The target was a MADF domain-containing protein from the moth Arctia plantaginis, possibly a single domain of a longer chain. Its site was mostly helical, and the binder was a 117-residue nanobody.

Target sequence: MNEELLISLVQKYRELYDLGDPRYHDEQRRMNIWQEIAQILNETPANCKERWKRIRDNYRRAKKLRVTKSGQAATNIKPIRFDKELSFLSPFICNEHNKI

Starting nanobody: QVQLQESGGGLVQPGGSLRLSCAASGSITSGDDVGWYRQAPGKQREPVAISLRGGDLLYAEPVKGRFTISRDNAQNKVYLQMNSLKPEDTAVYYCWLRKGGAITSSWGQGTQVTVSS

Modelled complex:
Amino acid sequence: MNEELLISLVQKYRELYDLGDPRYHDEQRRMNIWQEIAQILNETPANCKERWKRIRDNYRRAKKLRVTKSGQAATNIKPIRFDKELSFLSPFICNEHNKI
Amino acid sequence: QVQLQESGGGLVQPGGSLRLSCAASGSITSGDDVGWYRQAPGKQREPVAISLRGGDLLYAEPVKGRFTISRDNAQNKVYLQMNSLKPEDTAVYYCWLRKGGAITSSWGQGTQVTVSS
């Protein structure tokens, strides 16, 4: 699967990652989006969703690790996979501490 | 059902340019997705350039900065400008159309692009 193109496609569909989007909780819309992405990539919707979940979760974990690590341990951490491509997620990967 | 007809393929030297055209038998609107795919011998068909409804453009990494997709909805045409062509770009190129978020899509019959000295 072309993971770079998958990331770019998800970025174009704000409903998949932006909690403030009016259709974020619209499950029919989200399923339709995954069908569209899968068709573009010549994949199944299930495979696209599963791969995206892994990419997002790995990125979230890698970002959280870097926030909580101190000096010497931080210098031994490998580069984040797809860091540039996933930078659009930074505001949404949130924080258990966003209280309003 | 919309039919798609590609043209503009051919033999070109490395570093050269080609412009592919795709004529649709029905309307293309801003609510439709269009794109170009390619298939090299012994490989699966892969996306090259996609113009999503709403105007967003996506390119495969090997073609970024070299290829440009565009469309003329008034004339029901889709284009692929291919610059700085490489032997790796040799493939059959297929036009693709997905109407208004439909589950099914339409394909052209393909046009051969060969990049060779």

One helical stretch of the target presented Leu5, Ser8, Leu9 and Lys12, followed by Tyr13 in a loop. Another presented Arg29, Asn32, Gln35, Glu36, Gln39 and Ile40. All structures and effects of mutation described here were computed, and none was measured.

Mutations refer to the nanobody, numbered sequentially along its chain rather than by an antibody scheme. Each variant was built on and compared with the baseline, the best design up to that point.

## Variant 1: Leu57Met

Leu57Met was predicted to make no difference to binding. Neither leucine nor the more flexible methionine made steady contact with the target from this CDR2 position, so there was apparently little to gain or lose. The starting design remained the baseline.

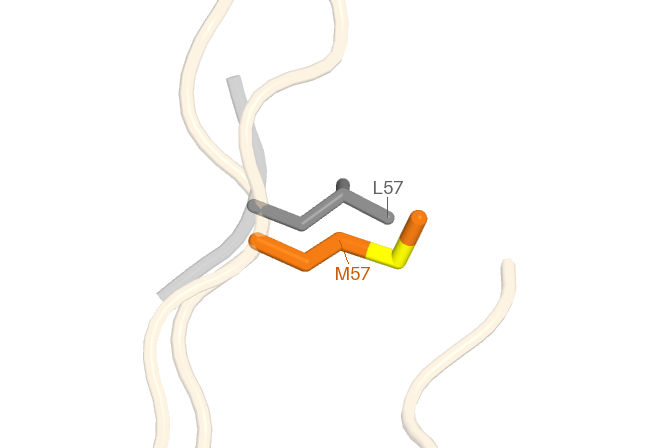
Leu57Met, with the old side chain in gray and the new in orange; target residues, blue in these close-ups, are too distant to appear here. The close-ups each come from a single predicted structure, whose polar contacts are dashed; some don't hold up in repeat predictions, and the text doesn't count them.

## Variant 2: Leu58Tyr

Versus the baseline, Leu58Tyr was predicted to bind far worse. Leu58 of CDR2 had nestled against the target's Leu5, Ser8, Leu9 and Lys12, but with tyrosine the complex could not be modelled reliably. A rigid ring with a polar tip may have been too large for a patch that accommodated a compact aliphatic group. Leucine stayed.

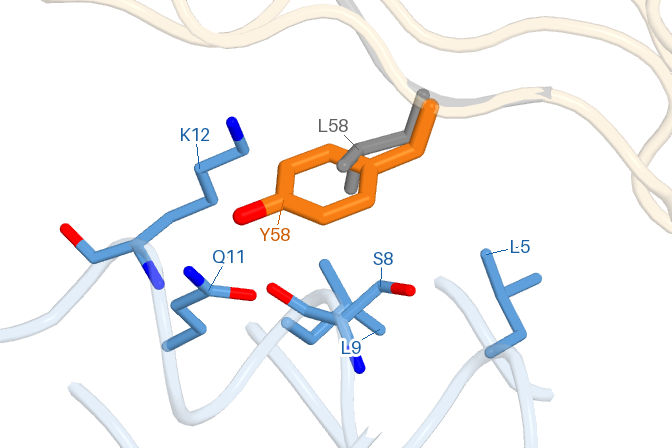
Leu58Tyr laid onto the earlier design's pose, beside target Leu5, Ser8, Leu9, Gln11 and Lys12.

## Variant 3: Ile50Met

Predicted affinity after Ile50Met stood below that of the baseline. Both side chains at this CDR2 position lay against the target's Ile40. Elsewhere, nanobody Lys64 gained a salt bridge to target Glu4, while nanobody Glu61 came close to that same negative charge. These changes did not clearly explain the loss, although branched isoleucine may have fitted Ile40 more snugly. The mutation was dropped.

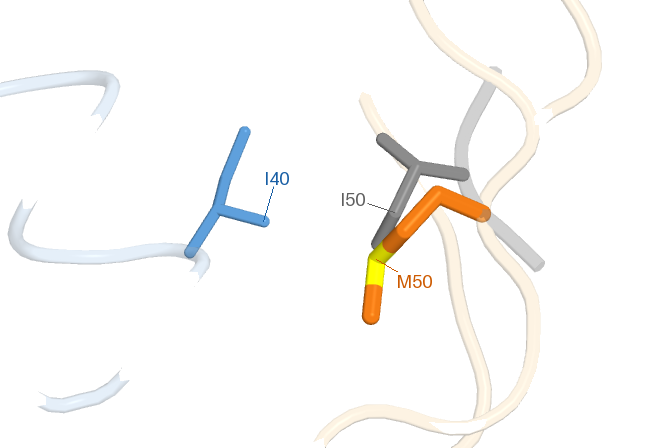
Ile50Met beside target Ile40.

## Variant 4: Leu52Asp/Arg98Leu

Leu52Asp/Arg98Leu severely impaired predicted binding. Leu52 of CDR2 had rested on target Lys12, while Arg98 of CDR3 had lain along Glu36 and Gln39 and hydrogen-bonded to the latter. No dependable binding geometry emerged for the variant. One mutation replaced a nonpolar contact with a charge, and the other removed a long hydrogen-bond donor. Either could have been responsible, and neither was kept.

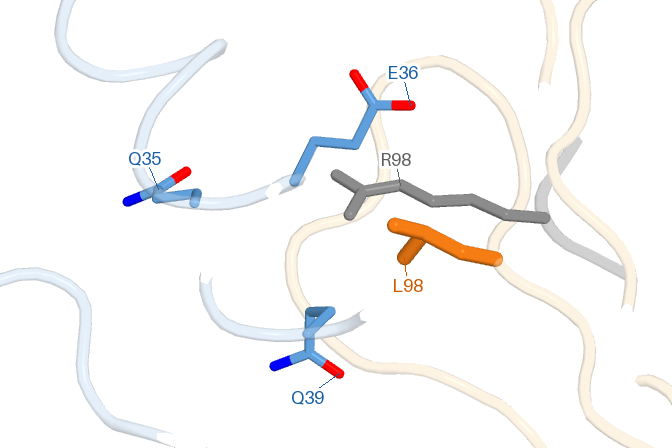
Arg98Leu, one of the two mutations, near target Gln35, Glu36 and Gln39.

## Variant 5: Ser105Asp

Compared with the baseline, Ser105Asp was expected to bind much more weakly. Ser105 of CDR3 had formed a hydrogen bond with target Gln39, whereas aspartate left the nanobody's placement uncertain. A carboxylate held so near the backbone may have been poorly positioned to replace the hydroxyl. Serine was retained.

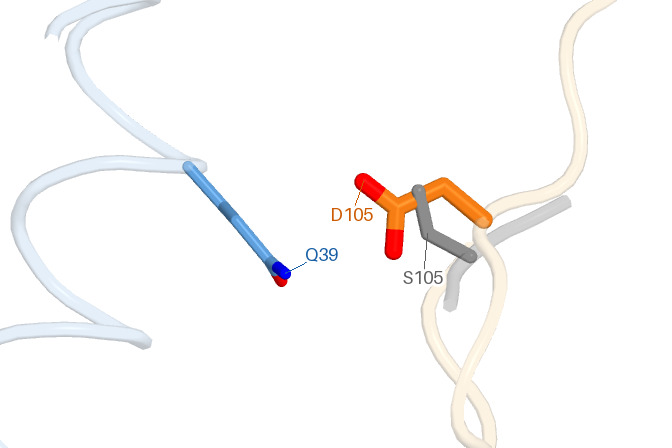
Ser105Asp beside target Gln39.

## Variant 6: Arg98His

Modelled affinity after Arg98His fell far below the baseline's. No credible complex was obtained in place of the one in which arginine contacted target Glu36 and Gln39. Histidine is shorter and usually uncharged, so it probably lacked both the reach to Gln39 and the attraction to acidic Glu36. This single mutation showed the model's sensitivity to position 98, and arginine stayed.

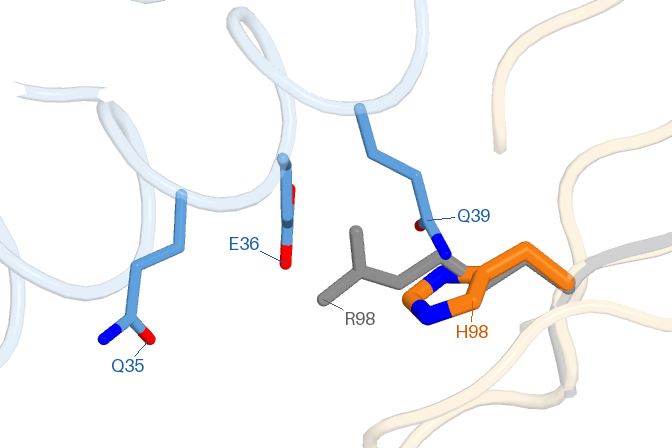
Arg98His laid onto the earlier design's pose, near target Gln35, Glu36 and Gln39.

## Variant 7: Leu58Ile/Ile103Phe

Leu58Ile/Ile103Phe was predicted to improve binding. Ile58 preserved leucine's contacts with target Leu5, Ser8, Leu9 and Lys12. In CDR3, Phe103 kept the backbone hydrogen bond to Gln39 and added packing against Gln35. An aromatic face can cover the methylene groups of polar side chains, which offered a plausible explanation, but the two mutations were not separated. Both entered the baseline.

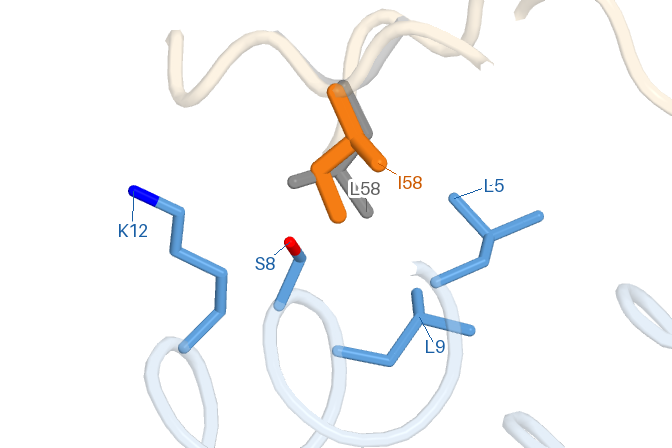
Leu58Ile, one of the two mutations, against target Leu5, Ser8, Leu9 and Lys12.

## Variant 8: Ser105Gln

Against the new baseline, Ser105Gln was predicted to bind better. Serine's hydrogen bond to target Gln39 gave way to packing between the two glutamines. The longer side chain presumably offered enough contact surface to outweigh the lost bond. Gln105 was carried forward, and in this updated model Phe103 lay across target Asn32, Gln35, Glu36 and Gln39.

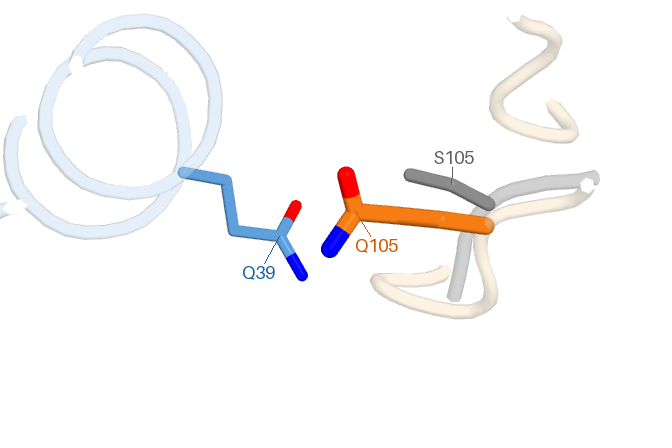
Ser105Gln beside target Gln39.

## Variant 9: Leu57Glu

Computed affinity after Leu57Glu stood level with that of the baseline. Leucine only grazed target Lys12, and glutamate did the same. Opposite charges at a solvent-exposed edge often contribute little, and no salt bridge appeared here. The baseline was unchanged.

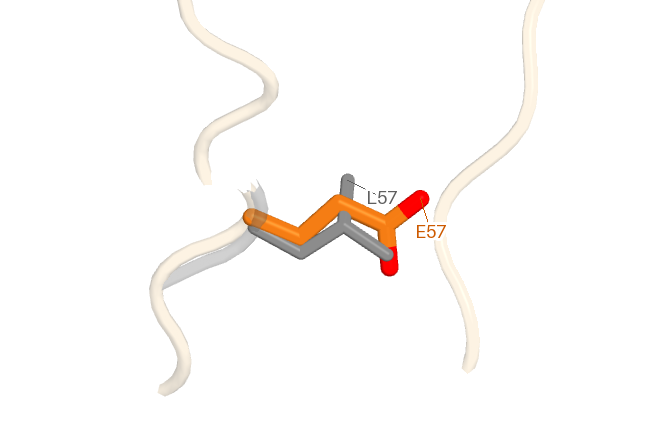
Leu57Glu, with no target residue near enough to be drawn.

## Variant 10: Phe103Ile/Gln105Ser

Phe103Ile/Gln105Ser was expected to weaken binding. Restoring these two starting residues removed the ring's broad contact with the target helix, the backbone hydrogen bond from position 103, and glutamine's packing on Gln39. Ile103 and Ser105 merely brushed Gln39. The result supported the value of the larger pair without dividing the credit, and Phe103 and Gln105 stayed.

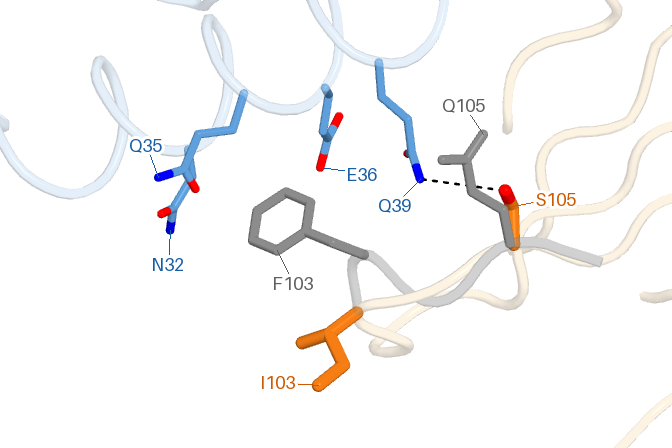
Phe103Ile/Gln105Ser near target Asn32, Gln35, Glu36 and Gln39.

## Variant 11: Leu57Ile/Tyr59Phe

Relative to the baseline, Leu57Ile/Tyr59Phe was predicted to bind about equally well. Before and after, these CDR2 positions made only glancing contact, 57 with target Lys12 and 59 with Leu5. Shifting a branch and removing a hydroxyl at the periphery apparently mattered little. Neither mutation was adopted.

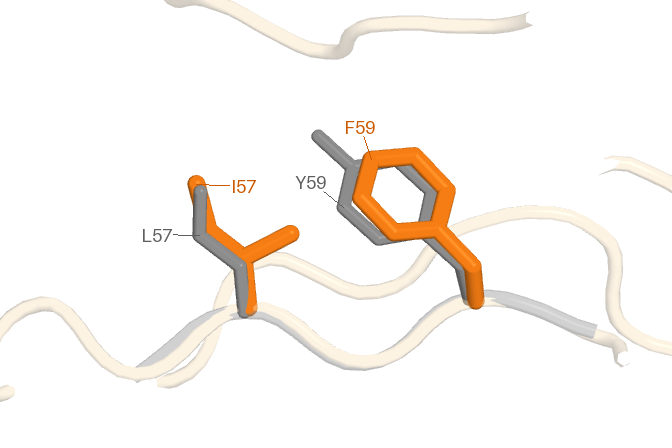
Leu57Ile/Tyr59Phe, with no target residue close enough to be shown.

## Variant 12: Leu57Arg

Expected affinity after Leu57Arg roughly matched the baseline's. Arginine, like leucine, scarcely reached target Lys12. Since neither a positive nor a negative charge had shifted the prediction, this side chain probably faced mostly solvent. Leucine was left in place.

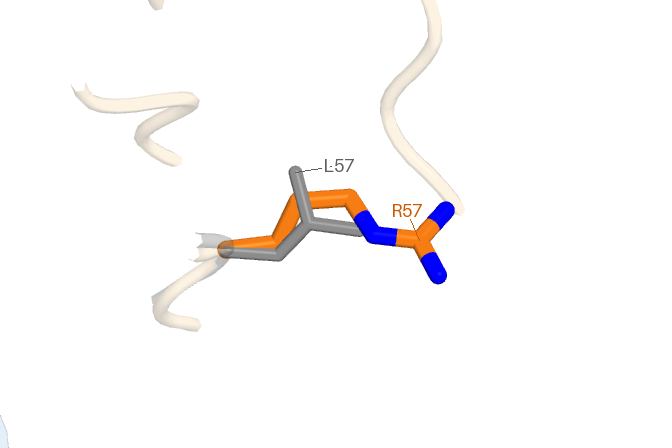
Leu57Arg, with no target residue within drawing distance.

## Variant 13: Gln105Glu

Gln105Glu left predicted binding essentially unchanged. Glutamate, nearly identical to glutamine in shape, packed against target Gln39 as well. Negative charge was thus tolerated here, suggesting that aspartate's poor showing reflected its shorter reach, although that mutation had been made on an earlier baseline. Gln105 remained.

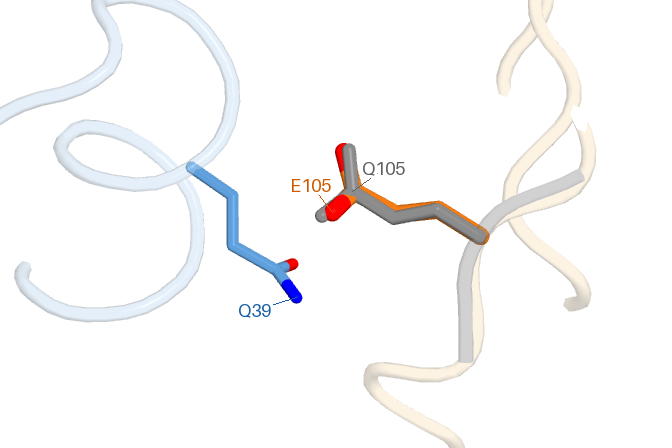
Gln105Glu beside target Gln39.

## Variant 14: Leu57Asn/Arg98Tyr

Versus the baseline, Leu57Asn/Arg98Tyr was predicted to bind far worse. Position 57 remained marginal to target Lys12. Arg98 had hydrogen-bonded to Gln39 and the backbone of Glu36 while packing against Glu36 and Ile40. Tyr98 lay against Glu36 and Gln39 but made neither bond.

The disturbance spread: nanobody Phe103 lost its Glu36 contact and its backbone bond to Gln39, and Ile58 lost touch with Ser8. A new contact from Leu52 to target Leu9 and a hydrogen bond from Gln105 to Gln39 did not compensate. Given the tolerance of position 57, losing arginine was the likelier cause, though it was not isolated. Both mutations were discarded.

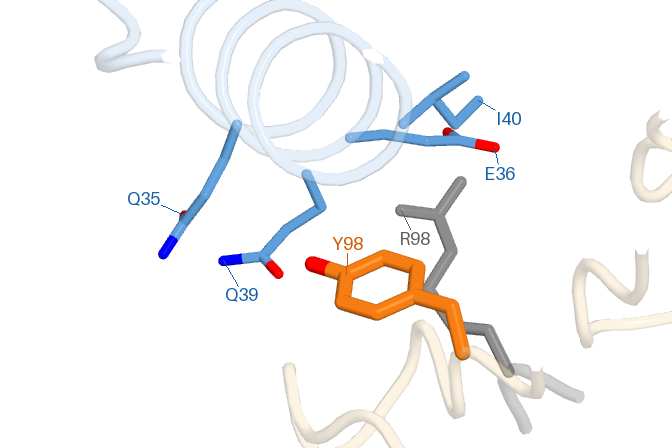
Arg98Tyr, one of the two mutations, near target Gln35, Glu36, Gln39 and Ile40.

## Variant 15: Ile50Tyr

Predicted affinity after Ile50Tyr lay far beneath the baseline's. Isoleucine had packed against target Ile40, but tyrosine yielded no trustworthy arrangement of the two proteins. Together with the methionine result, this suggested a confined space that suited a short, branched side chain. Ile50 was kept.

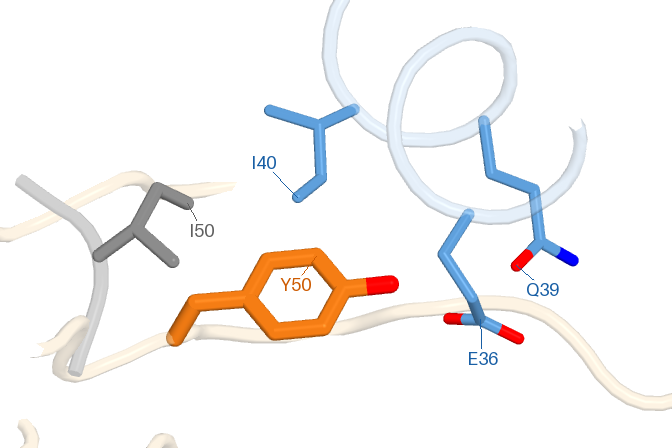
Ile50Tyr near target Glu36, Gln39 and Ile40.

## Variant 16: Trp96Tyr/Phe103Arg

Trp96Tyr/Phe103Arg was predicted to cause a large loss of binding. In CDR3, Trp96 had covered target Ile40 and Phe103 had spanned Asn32, Gln35, Glu36 and Gln39. The variant could not be placed with confidence. Shrinking one ring and replacing the other with a flexible cation may each have cost packing, but their effects could not be separated. Neither was retained.

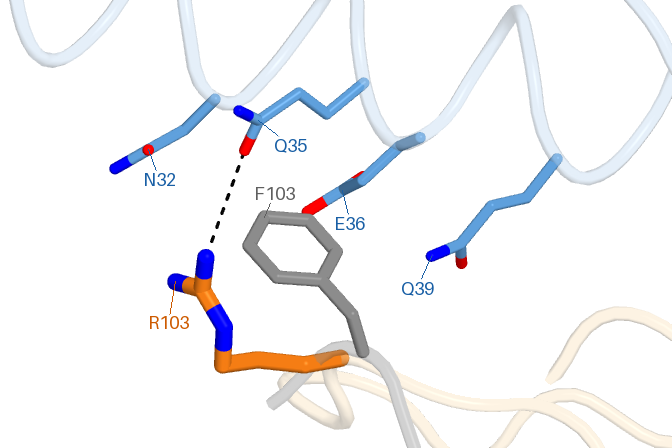
Phe103Arg, one of the two mutations, near target Asn32, Gln35, Glu36 and Gln39.

## The resulting design

The best design was variant 8, carrying Leu58Ile/Ile103Phe/Ser105Gln. It was predicted to bind far better than the starting nanobody, with a confidently modelled interface.

Final nanobody: QVQLQESGGGLVQPGGSLRLSCAASGSITSGDDVGWYRQAPGKQREPVAISLRGGDLIYAEPVKGRFTISRDNAQNKVYLQMNSLKPEDTAVYYCWLRKGGAFTQSWGQGTQVTVSS

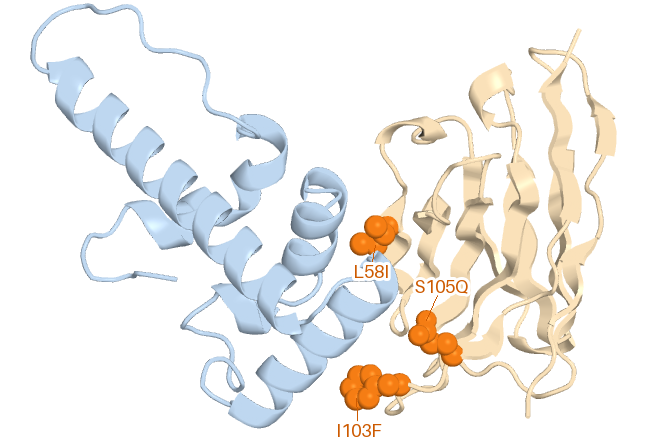
The final complex, with the target in pale blue, the nanobody in pale orange and the side chains that differ from the start as orange spheres.

## What the target wanted

The predictions favored compact aliphatic residues at two CDR2 positions: isoleucine or leucine at 58, against target Leu5, Ser8, Leu9 and Lys12, and isoleucine at 50, against Ile40. Nanobody Trp96 also covered Ile40, and Leu52 rested on Lys12, although neither was mutated alone.

Along the target helix bearing Glu36 and Gln39, the models favored arginine at 98 for its reach and hydrogen bonds, phenylalanine at 103 for broad packing, and a side chain of glutamine or glutamate length at 105. Hydrogen bonding from nanobody Tyr37 to the Ile40 backbone and a salt bridge from Arg53 to Glu36 persisted but went untested.

The predictions argued against tyrosine at 50 or 58, methionine at 50, aspartate at 105 and replacement of Arg98. Peripheral position 57 accepted varied chemistry without benefit. Overall, the predictions favored a binder that kept its close aliphatic contacts and its arginine while covering more of the helix from Asn32 to Gln39.